Biochemist: How does a binder grip a largely greasy surface, rich in leucine, methionine and aromatic rings, while satisfying the polar groups among them? The target is a DUF2059 domain-containing protein from Gammaproteobacteria.

Target sequence: MKNLRKFIVVALLVASPISGMAADKQEVVDRLLEVMKVEKQLSGGFEAMTPVIEQLANNLQLNATEKEELVNIYRDWFINDINRQNIIVEMGALYSQAFSQQEIELMIEFYATPVGQKLVEKSPALMQAGAQLGMQEAERAQPKLIETLTPFLEKHQIQ

Starting 83-residue minibinder: SKKRRIRLRAFRILLRIQEKLFKEFKKIFKDFEKKVEEDDDFSSFSKFFLANSALYGIYLFPFLLQFVVKNFDSVVEILEKSE

Here is the predicted structure of the unmutated complex.
């Protein structure tokens, strides 16, 4: 859906006289995303990929020229093919749909505190570390899952 | 070289598996999103999770690339034995 942002803007402009309340909620939602530094968090995603891309290049035994080409493929994809502004618009719509204006105002109040901003700052690293912990535990537990899945797959003639 | 060819095959296989896993995750999130929209009693945690899913999605990609790297030697070993 290439024009979802345009639909959202048009819908807000066509709203009734009560649209002042919808416009007010939109301002509150925009403020929430600003205090959460969503745009900055989205922009940081490529830097998180760099160490892994280097490991991949080593696994593929790429020379320096080939490694640079691989890195540029991922960089160009992240910069040019991921529409970060559209993600911000869609996140705003989700917050607006999921929460009342009052609830969003409470979130803004929290995120504006020193601990709220610290959470925002630490969030990318915590998400990465948390994903790593989940992956490690899944790997440790995987043999047991395979052991119990095998009879299920055979019973239902799946593979 | 033969060694490089096998490693490139392993990479392509792992990318196809990653793509397939991503499609299944996307399907699950889409079903979850639909349930959130249809249920007025939906929990605050689930609403918060849905609203932040875009941030989780952007950081999912380094995680999935780590899956490729983690399983690389295993796939190479399988391919070497099959040749």
């Amino acid at each position: 859906m290439k024009n979802l942002r345009k639909f959202i803007v048009v819908a807000l402009l066509v709203a009734s006289p009560i649209s002042g309340m919808a416009a007010d909620k939109q301002e509150v939602v925009d403020r929430l995303l600003e205090v959460m530094k969503v745009e900055k968090q989205l922009s940081g995603g490529f830097e998180a990929m760099t160490p892994v891309i280097e490991q991949l290049a080593n696994n593929l035994q790429l020379n320096a020229t080939e490694k640079e080409e691989l890195v540029n493929i991922y960089r160009d994809w992240f910069i040019n093919d991921i529409n970060r502004q559209n993600i911000i618009v869609e996140m705003g719509a989700l917050y607006s749909q999921a929460f009342s204006q009052q609830e969003i105002e409470l979130m803004i109040e929290f995120y504006a505190t020193p601990v709220g901003q610290k959470l925002v700052e630490k969030s990318p690293a915590l998400m990465q570390a948390g994903a790593q912990l989940g992956m490690q535990e899944a790997e440790r537990a995987q043999p047991k899952l395979i052991e119990t899945l095998t009879p299920f797959l055979e019973k239902h003639q799946i593979q | 070289s033969k060694k490089r060819r096998i490693r490139l095959r392993a990479f392509r296989i792992l990318l196809r598996i990653q793509e397939k896993l991503f499609k299944e995750f996307k399907k699950i999130f889409k079903d979850f999103e639909k349930k959130v929209e249809e249920d007025d009693d939906f929990s605050s945690f689930s609403k918060f999770f849905l609203a932040n899913s875009a941030l989780y999605g952007i950081y999912l990609f380094p995680f999935l690339l780590q899956f490729v790297v983690k399983n690389f030697d295993s796939v190479v070993e399988i391919l070497e034995k099959s040749e």

Structural biologist: The structures and binding effects here are model predictions, so experiments might show otherwise.

Biochemist: Take binder mutations F11L, G57Y, F61Q and K70S. Phe11 touches target Leu56 and Leu60, Gly57 has no steady partner, Phe61 meets target Met49 and Trp77, and Lys70 pairs with target Glu139. My colleague expects poorer binding. Do you?

Structural biologist: Yes, predicted binding falls, and the start remains the incumbent, our best so far. No reliable pose emerges. Losing two aromatic contacts and a salt bridge could contribute.

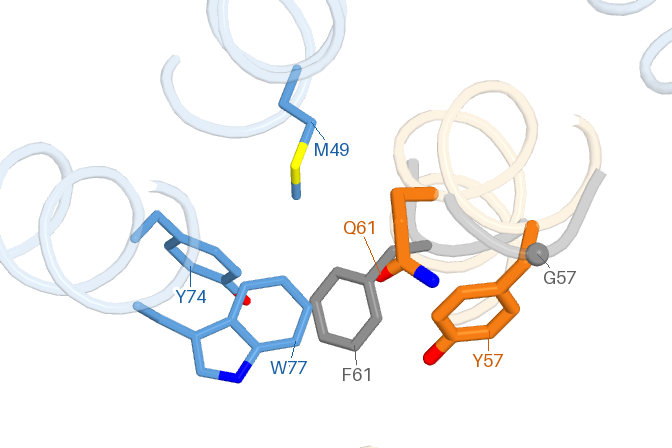
F61Q and G57Y near target Met49, Tyr74 and Trp77, with old side chains gray, new ones orange and target residues blue. The close-ups each come from a single predicted structure, whose polar contacts are dashed; some don't hold up in repeat predictions, and the text doesn't count them.

Biochemist: Before I order K3L, R7K, S44Q and A51L, do they hurt? Lys3 grazes target Gln61, Arg7 hydrogen-bonds to target Asn59's backbone, Ser44 grazes target Phe99, and Ala51 sits against target Leu94 and Tyr95.

Structural biologist: Yes, modelled binding suffers. The pose is uncertain, but leucine may crowd alanine's space, and lysine may not reproduce arginine's hydrogen bond.

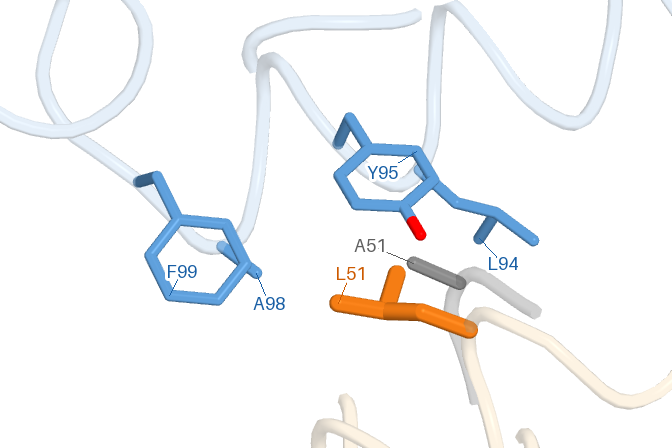
A51L beside target Leu94, Tyr95, Ala98 and Phe99.

Biochemist: My budget covers only improvements. Does A51P alone qualify, replacing that alanine against target Leu94 and Tyr95?

Structural biologist: It doesn't; computed binding goes down. There is no dependable pose. Proline lacks a backbone amide hydrogen and may distort the binder's second helix here.

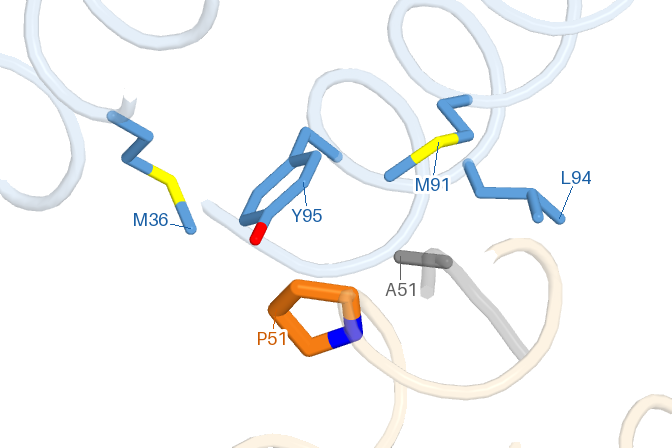
A51P among target Met36, Met91, Leu94 and Tyr95.

Biochemist: Is F11L alone an upgrade? Phe11, on the binder's first helix, covers target Leu56 and Leu60.

Structural biologist: No, it's a predicted downgrade, with no settled placement. Leucine is still hydrophobic, so the ring's reach and broad face probably matter.

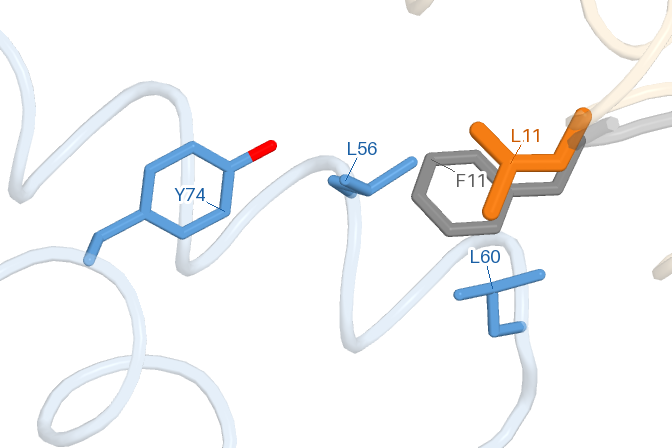
F11L near target Leu56, Leu60 and Tyr74.

Biochemist: Should I worry about R7N, F11Y, A51M and Y56V? Arg7 contacts target Asn59 and Gln61, Phe11 and Ala51 occupy their leucine patches, and Tyr56 meets target Met127.

Structural biologist: Yes, binding is predicted to worsen. Without a trustworthy pose, I can only suspect that asparagine is too short or methionine too bulky.

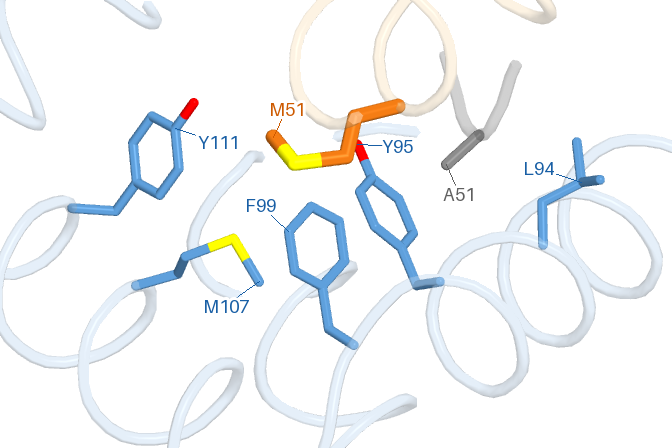
A51M near target Leu94, Tyr95, Phe99 and Met107.

Biochemist: Claim: E37L, N52L, Y59N and L65W raise predicted affinity. Glu37 touches target Gln97, Asn52 hydrogen-bonds to target Tyr95, Tyr59 spans target Gln41, Pro124 and Met127, and Leu65 meets target Val52, Ile53 and Tyr74. Agree?

Structural biologist: Disagree; predicted binding is far worse, and the geometry is unresolved. Removing a hydrogen bond and a well-connected ring while inserting bulky tryptophan could each be costly.

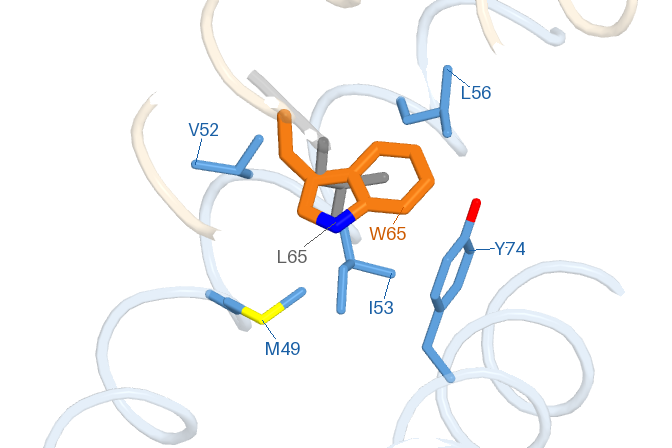
L65W among target Met49, Val52, Ile53 and Tyr74.

Biochemist: A54P replaces an alanine touching target Met91. Is modelled binding weaker, as my colleague thinks?

Structural biologist: No, this variant is predicted to bind more strongly and becomes the incumbent. Pro54 keeps target Met91 and adds target Leu94, while binder Tyr59 gains a hydrogen bond to target Gly45's backbone. The compact ring probably fills space and subtly adjusts the helix.

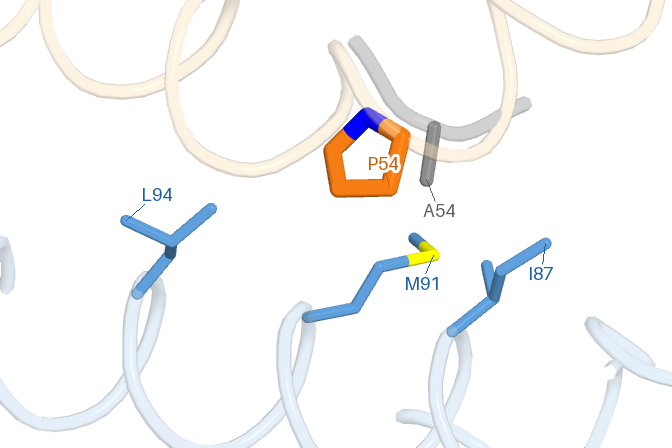
A54P beside target Ile87, Met91 and Leu94.

Biochemist: Before ordering R4K, L8R, F48N and Y59F, should I expect harm? Arg4 pairs with target Glu66, Leu8 brushes target Leu60, Phe48 meets target Tyr95, and Tyr59 hydrogen-bonds to the target backbone at Gln41 and Gly45.

Structural biologist: Yes, modelled binding suffers badly, leaving no convincing pose. Lost aromatic packing or hydrogen bonds might explain it, but no mutation is isolated.

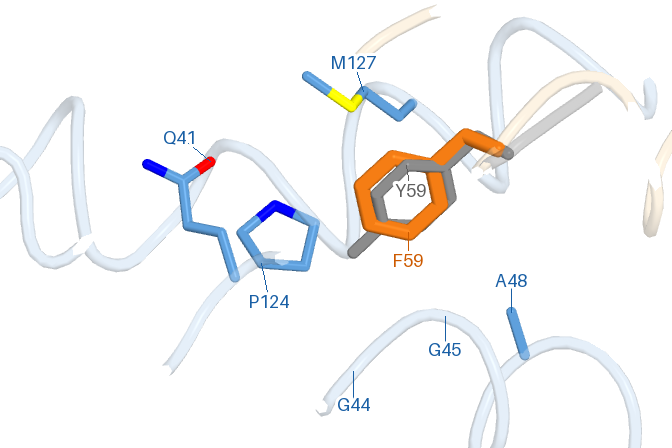
Y59F near target Gln41, Gly45, Pro124 and Met127.

Biochemist: Do N52Q, G57A, I58F and Y59F earn my budget? Asn52 bonds to target Tyr95, Gly57 lacks a steady contact, Ile58 meets target Leu42, Phe78, Ile82 and Ile87, and Tyr59 has those backbone bonds.

Structural biologist: They do; computed binding rises, and all four join the incumbent. Gln52 keeps the hydrogen bond and also rests against target Tyr95. Phe58 adds target Arg84, and Ala57 still has no steady partner. Phe59 loses the old bonds but lies against target Gln41, Pro124 and Met127, its backbone bonding to target Gln128. Fuller packing probably helps, and the tyrosine hydroxyl looks dispensable in this setting.

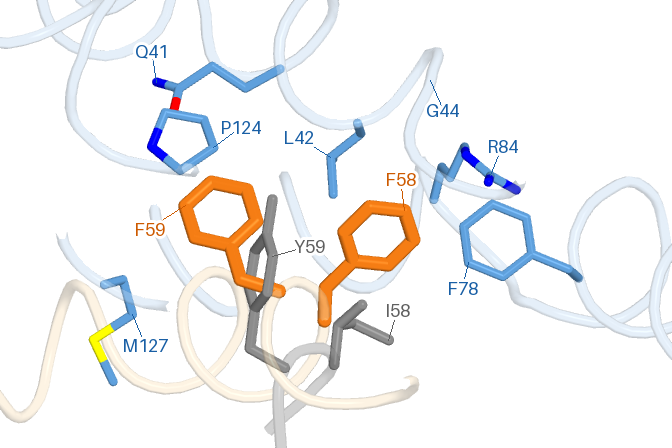
I58F and Y59F among target Gln41, Leu42, Phe78, Arg84 and Met127.

Biochemist: Is F11M with A51Y, Q66Y and K70H an upgrade? Phe11 and Ala51 hold their leucine patches, Gln66 skims target Val52 and Gln132, and Lys70 pairs with target Glu139.

Structural biologist: No, it's a steep predicted downgrade with uncertain placement. Tyrosine may overfill alanine's site, and mostly neutral histidine is a poor salt-bridge partner.

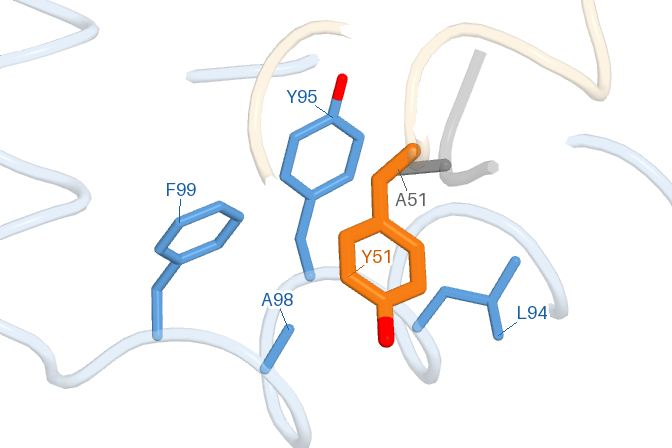
A51Y beside target Leu94, Tyr95, Ala98 and Phe99.

Biochemist: I'm worried about A51F alone, at the contact with target Leu94 and Tyr95. Should I be?

Structural biologist: Yes, binding is predicted to worsen sharply. No firm pose results, but this single mutation suggests the helix approaches the target too closely for a large ring.

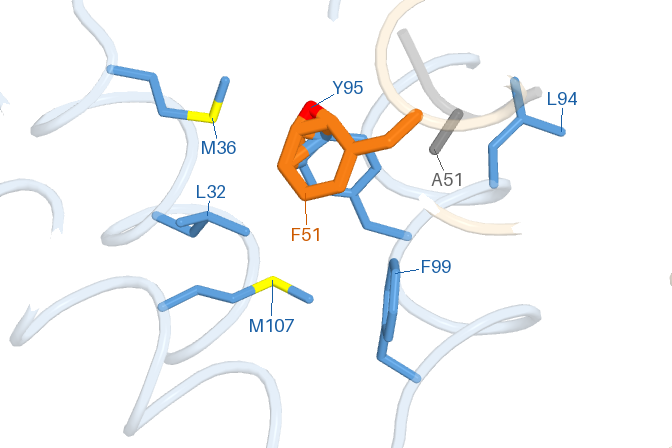
A51F among target Met36, Leu94, Tyr95 and Phe99.

Biochemist: Claim: K3E, E37L, S44F and K47R improve predicted binding. Lys3 touches target Gln61, Glu37 meets target Gln97, Ser44 grazes target Phe99, and Lys47 lies on target Ala98 and Phe99. Agree?

Structural biologist: Agree; modelled binding is better, making this the incumbent. Glu3 hydrogen-bonds to target Gln61, and Arg47 to target Ala98's backbone. Leu37 covers target Gln97 and Ala98, while Phe44 reaches target Phe99 and Met107. Extra hydrophobic burial and hydrogen bonding plausibly share the credit.

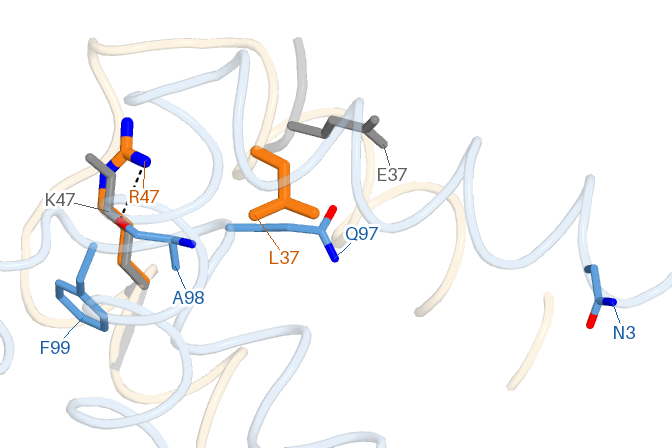
K47R and E37L near target Gln97, Ala98 and Phe99.

Biochemist: My colleague doubts F59Y, F61Y, L65K and Q66Y. Phe59 touches target Gln41, Pro124 and Met127; Phe61, target Trp77, Phe78 and Ile82; Leu65, target Val52, Ile53 and Tyr74. Gln66 makes only glancing contacts. Is computed binding poorer?

Structural biologist: Yes, in the prediction. Tyr59 adds a hydrogen bond to target Gln41 and Tyr61 keeps its aromatic neighbours, but Lys65 and Tyr66 hardly reach the target. I suspect the main cost is a charge replacing leucine on a greasy patch.

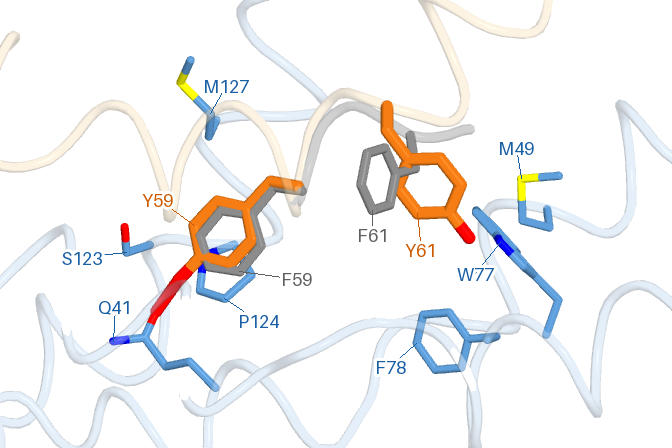
F59Y and F61Y near target Gln41, Trp77, Phe78 and Met127.

Biochemist: Before A51V, P54R, Y56F and F63L go on the order sheet, do they hurt? Ala51 and Pro54 share target Leu94, Tyr56 meets target Met127, and Phe63 covers target Gln128, Ala131, Gln132 and Met135.

Structural biologist: Yes, expected binding suffers greatly. Arg54 forms a salt bridge with target Glu90, but Phe56 loses steady contact and Leu63 loses both glutamines. Val51 keeps alanine's partners, possibly with strain. Poorer packing seems to outweigh the bridge.

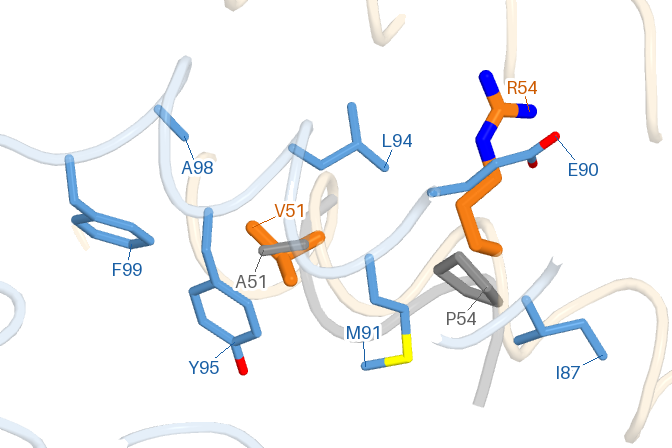
A51V and P54R beside target Glu90, Met91, Leu94 and Tyr95.

Biochemist: Do R7V, P54R, P62Y and K70I qualify for funding? Arg7 bonds to target Asn59, Pro54 meets target Met91 and Leu94, Pro62 meets target Ala48 and Met49, and Lys70 pairs with target Glu139.

Structural biologist: They don't; predicted binding drops. Arg54 again pairs with target Glu90, and Tyr62 bonds to target Gln128. However, Val7 and Ile70 trade polar links for packing, and binder Phe59 leaves target Gln41 and Pro124. Replacing the prolines may shift the helix.

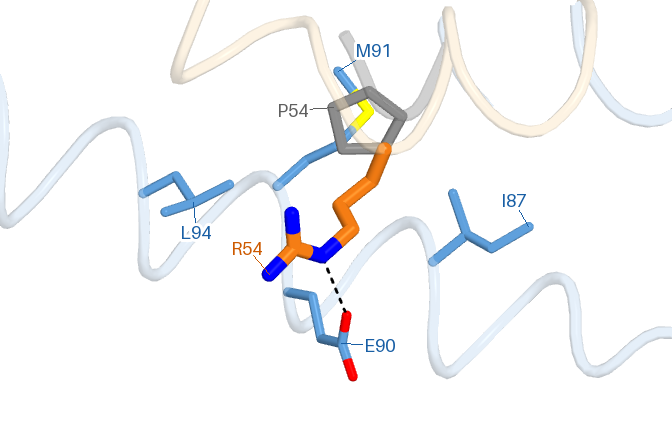
P54R near target Ile87, Glu90, Met91 and Leu94.

Biochemist: Is S53F with F59V, P62L and L65M an upgrade? Ser53 brushes target Leu94, Phe59 spans target Gln41, Pro124 and Met127, Pro62 meets target Ala48 and Met49, and Leu65 sits by target Val52, Ile53 and Tyr74.

Structural biologist: No, it's a large computed downgrade. Leu62 and Met65 still pack, but Phe53 finds no steady partner and Val59 merely grazes target Met127. Losing the ring at binder position 59 is a likely cause.

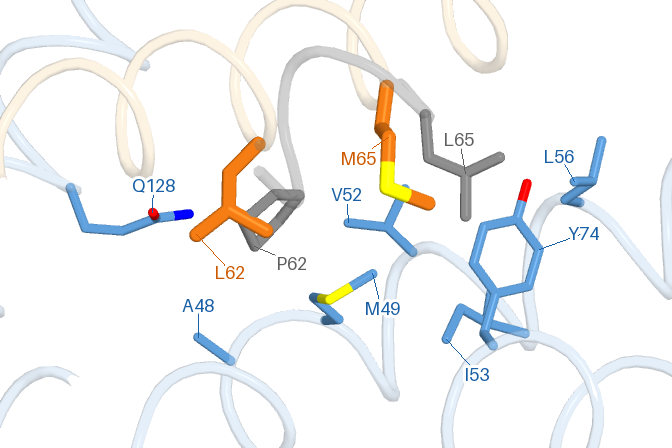
L65M and P62L among target Ala48, Met49, Val52 and Tyr74.

Biochemist: Might F11I, L37M, A51Y and F63Y wreck modelled binding? Phe11 and Ala51 have their usual partners, Leu37 covers target Gln97 and Ala98, and Phe63 lies along the target helix around Ala131.

Structural biologist: Yes, binding is predicted to be much worse, without a credible pose. The earlier single mutations point to binder positions 11 and 51 as suspects.

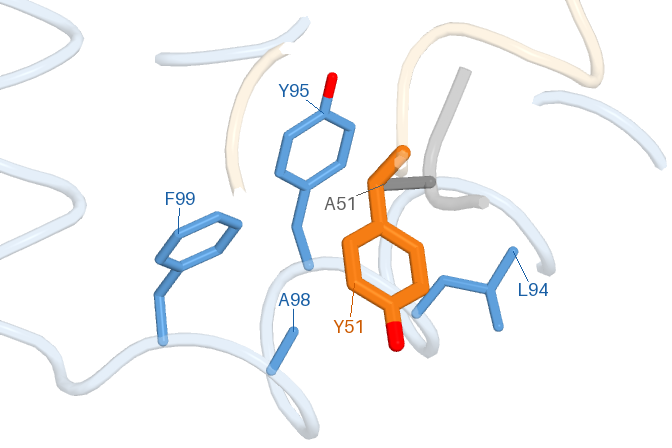
A51Y near target Leu94, Tyr95, Ala98 and Phe99.

Biochemist: Claim: the L37S, R47A, L50A and V69A variant is predicted to bind better. Leu37 and Arg47 hold the region around target Ala98, Leu50 touches target Leu94, and Val69 meets target Val52, Gln55 and Leu56. Agree?

Structural biologist: Disagree; modelled binding is far worse. Its placement is unreliable, but shortening all these side chains probably strips away useful packing.

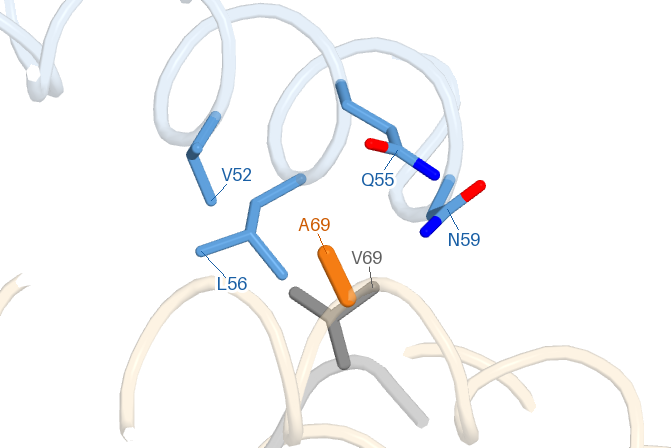
V69A beside target Val52, Gln55, Leu56 and Asn59.

Biochemist: Which design is best overall?

Structural biologist: The incumbent, predicted to bind far better than the start, carries K3E, E37L, S44F, K47R, N52Q, A54P, G57A, I58F and Y59F: SKERRIRLRAFRILLRIQEKLFKEFKKIFKDFEKKVLEDDDFSFFSRFFLAQSPLYAFFLFPFLLQFVVKNFDSVVEILEKSE

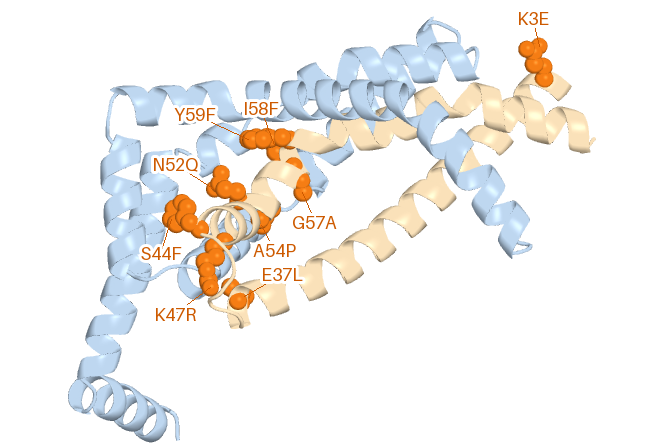
The final complex, with the target pale blue, the binder pale orange and side chains changed from the start as orange spheres.

Biochemist: So what does this target want?

Structural biologist: The predictions favor a broad hydrophobic face on the binder's second helix, with aromatic rings at 44, 58, 59, 61 and 63, compact proline at 54, and aliphatic side chains at 65 and 69. Binder Phe11 and Leu37 extend that packing from the first helix. Hydrogen bonds from binder Glu3, Arg7, Arg47 and Gln52, and salt bridges from its Arg4 and Lys70, serve the target's polar groups.

Single mutations support binder Phe11, Ala51 and Pro54 most directly; the rest is inferred from contacts and combinations. The predictions argue against enlarging Ala51, shrinking the rings at 11 or 59, putting a charge at 65, or giving up packing for a new salt bridge.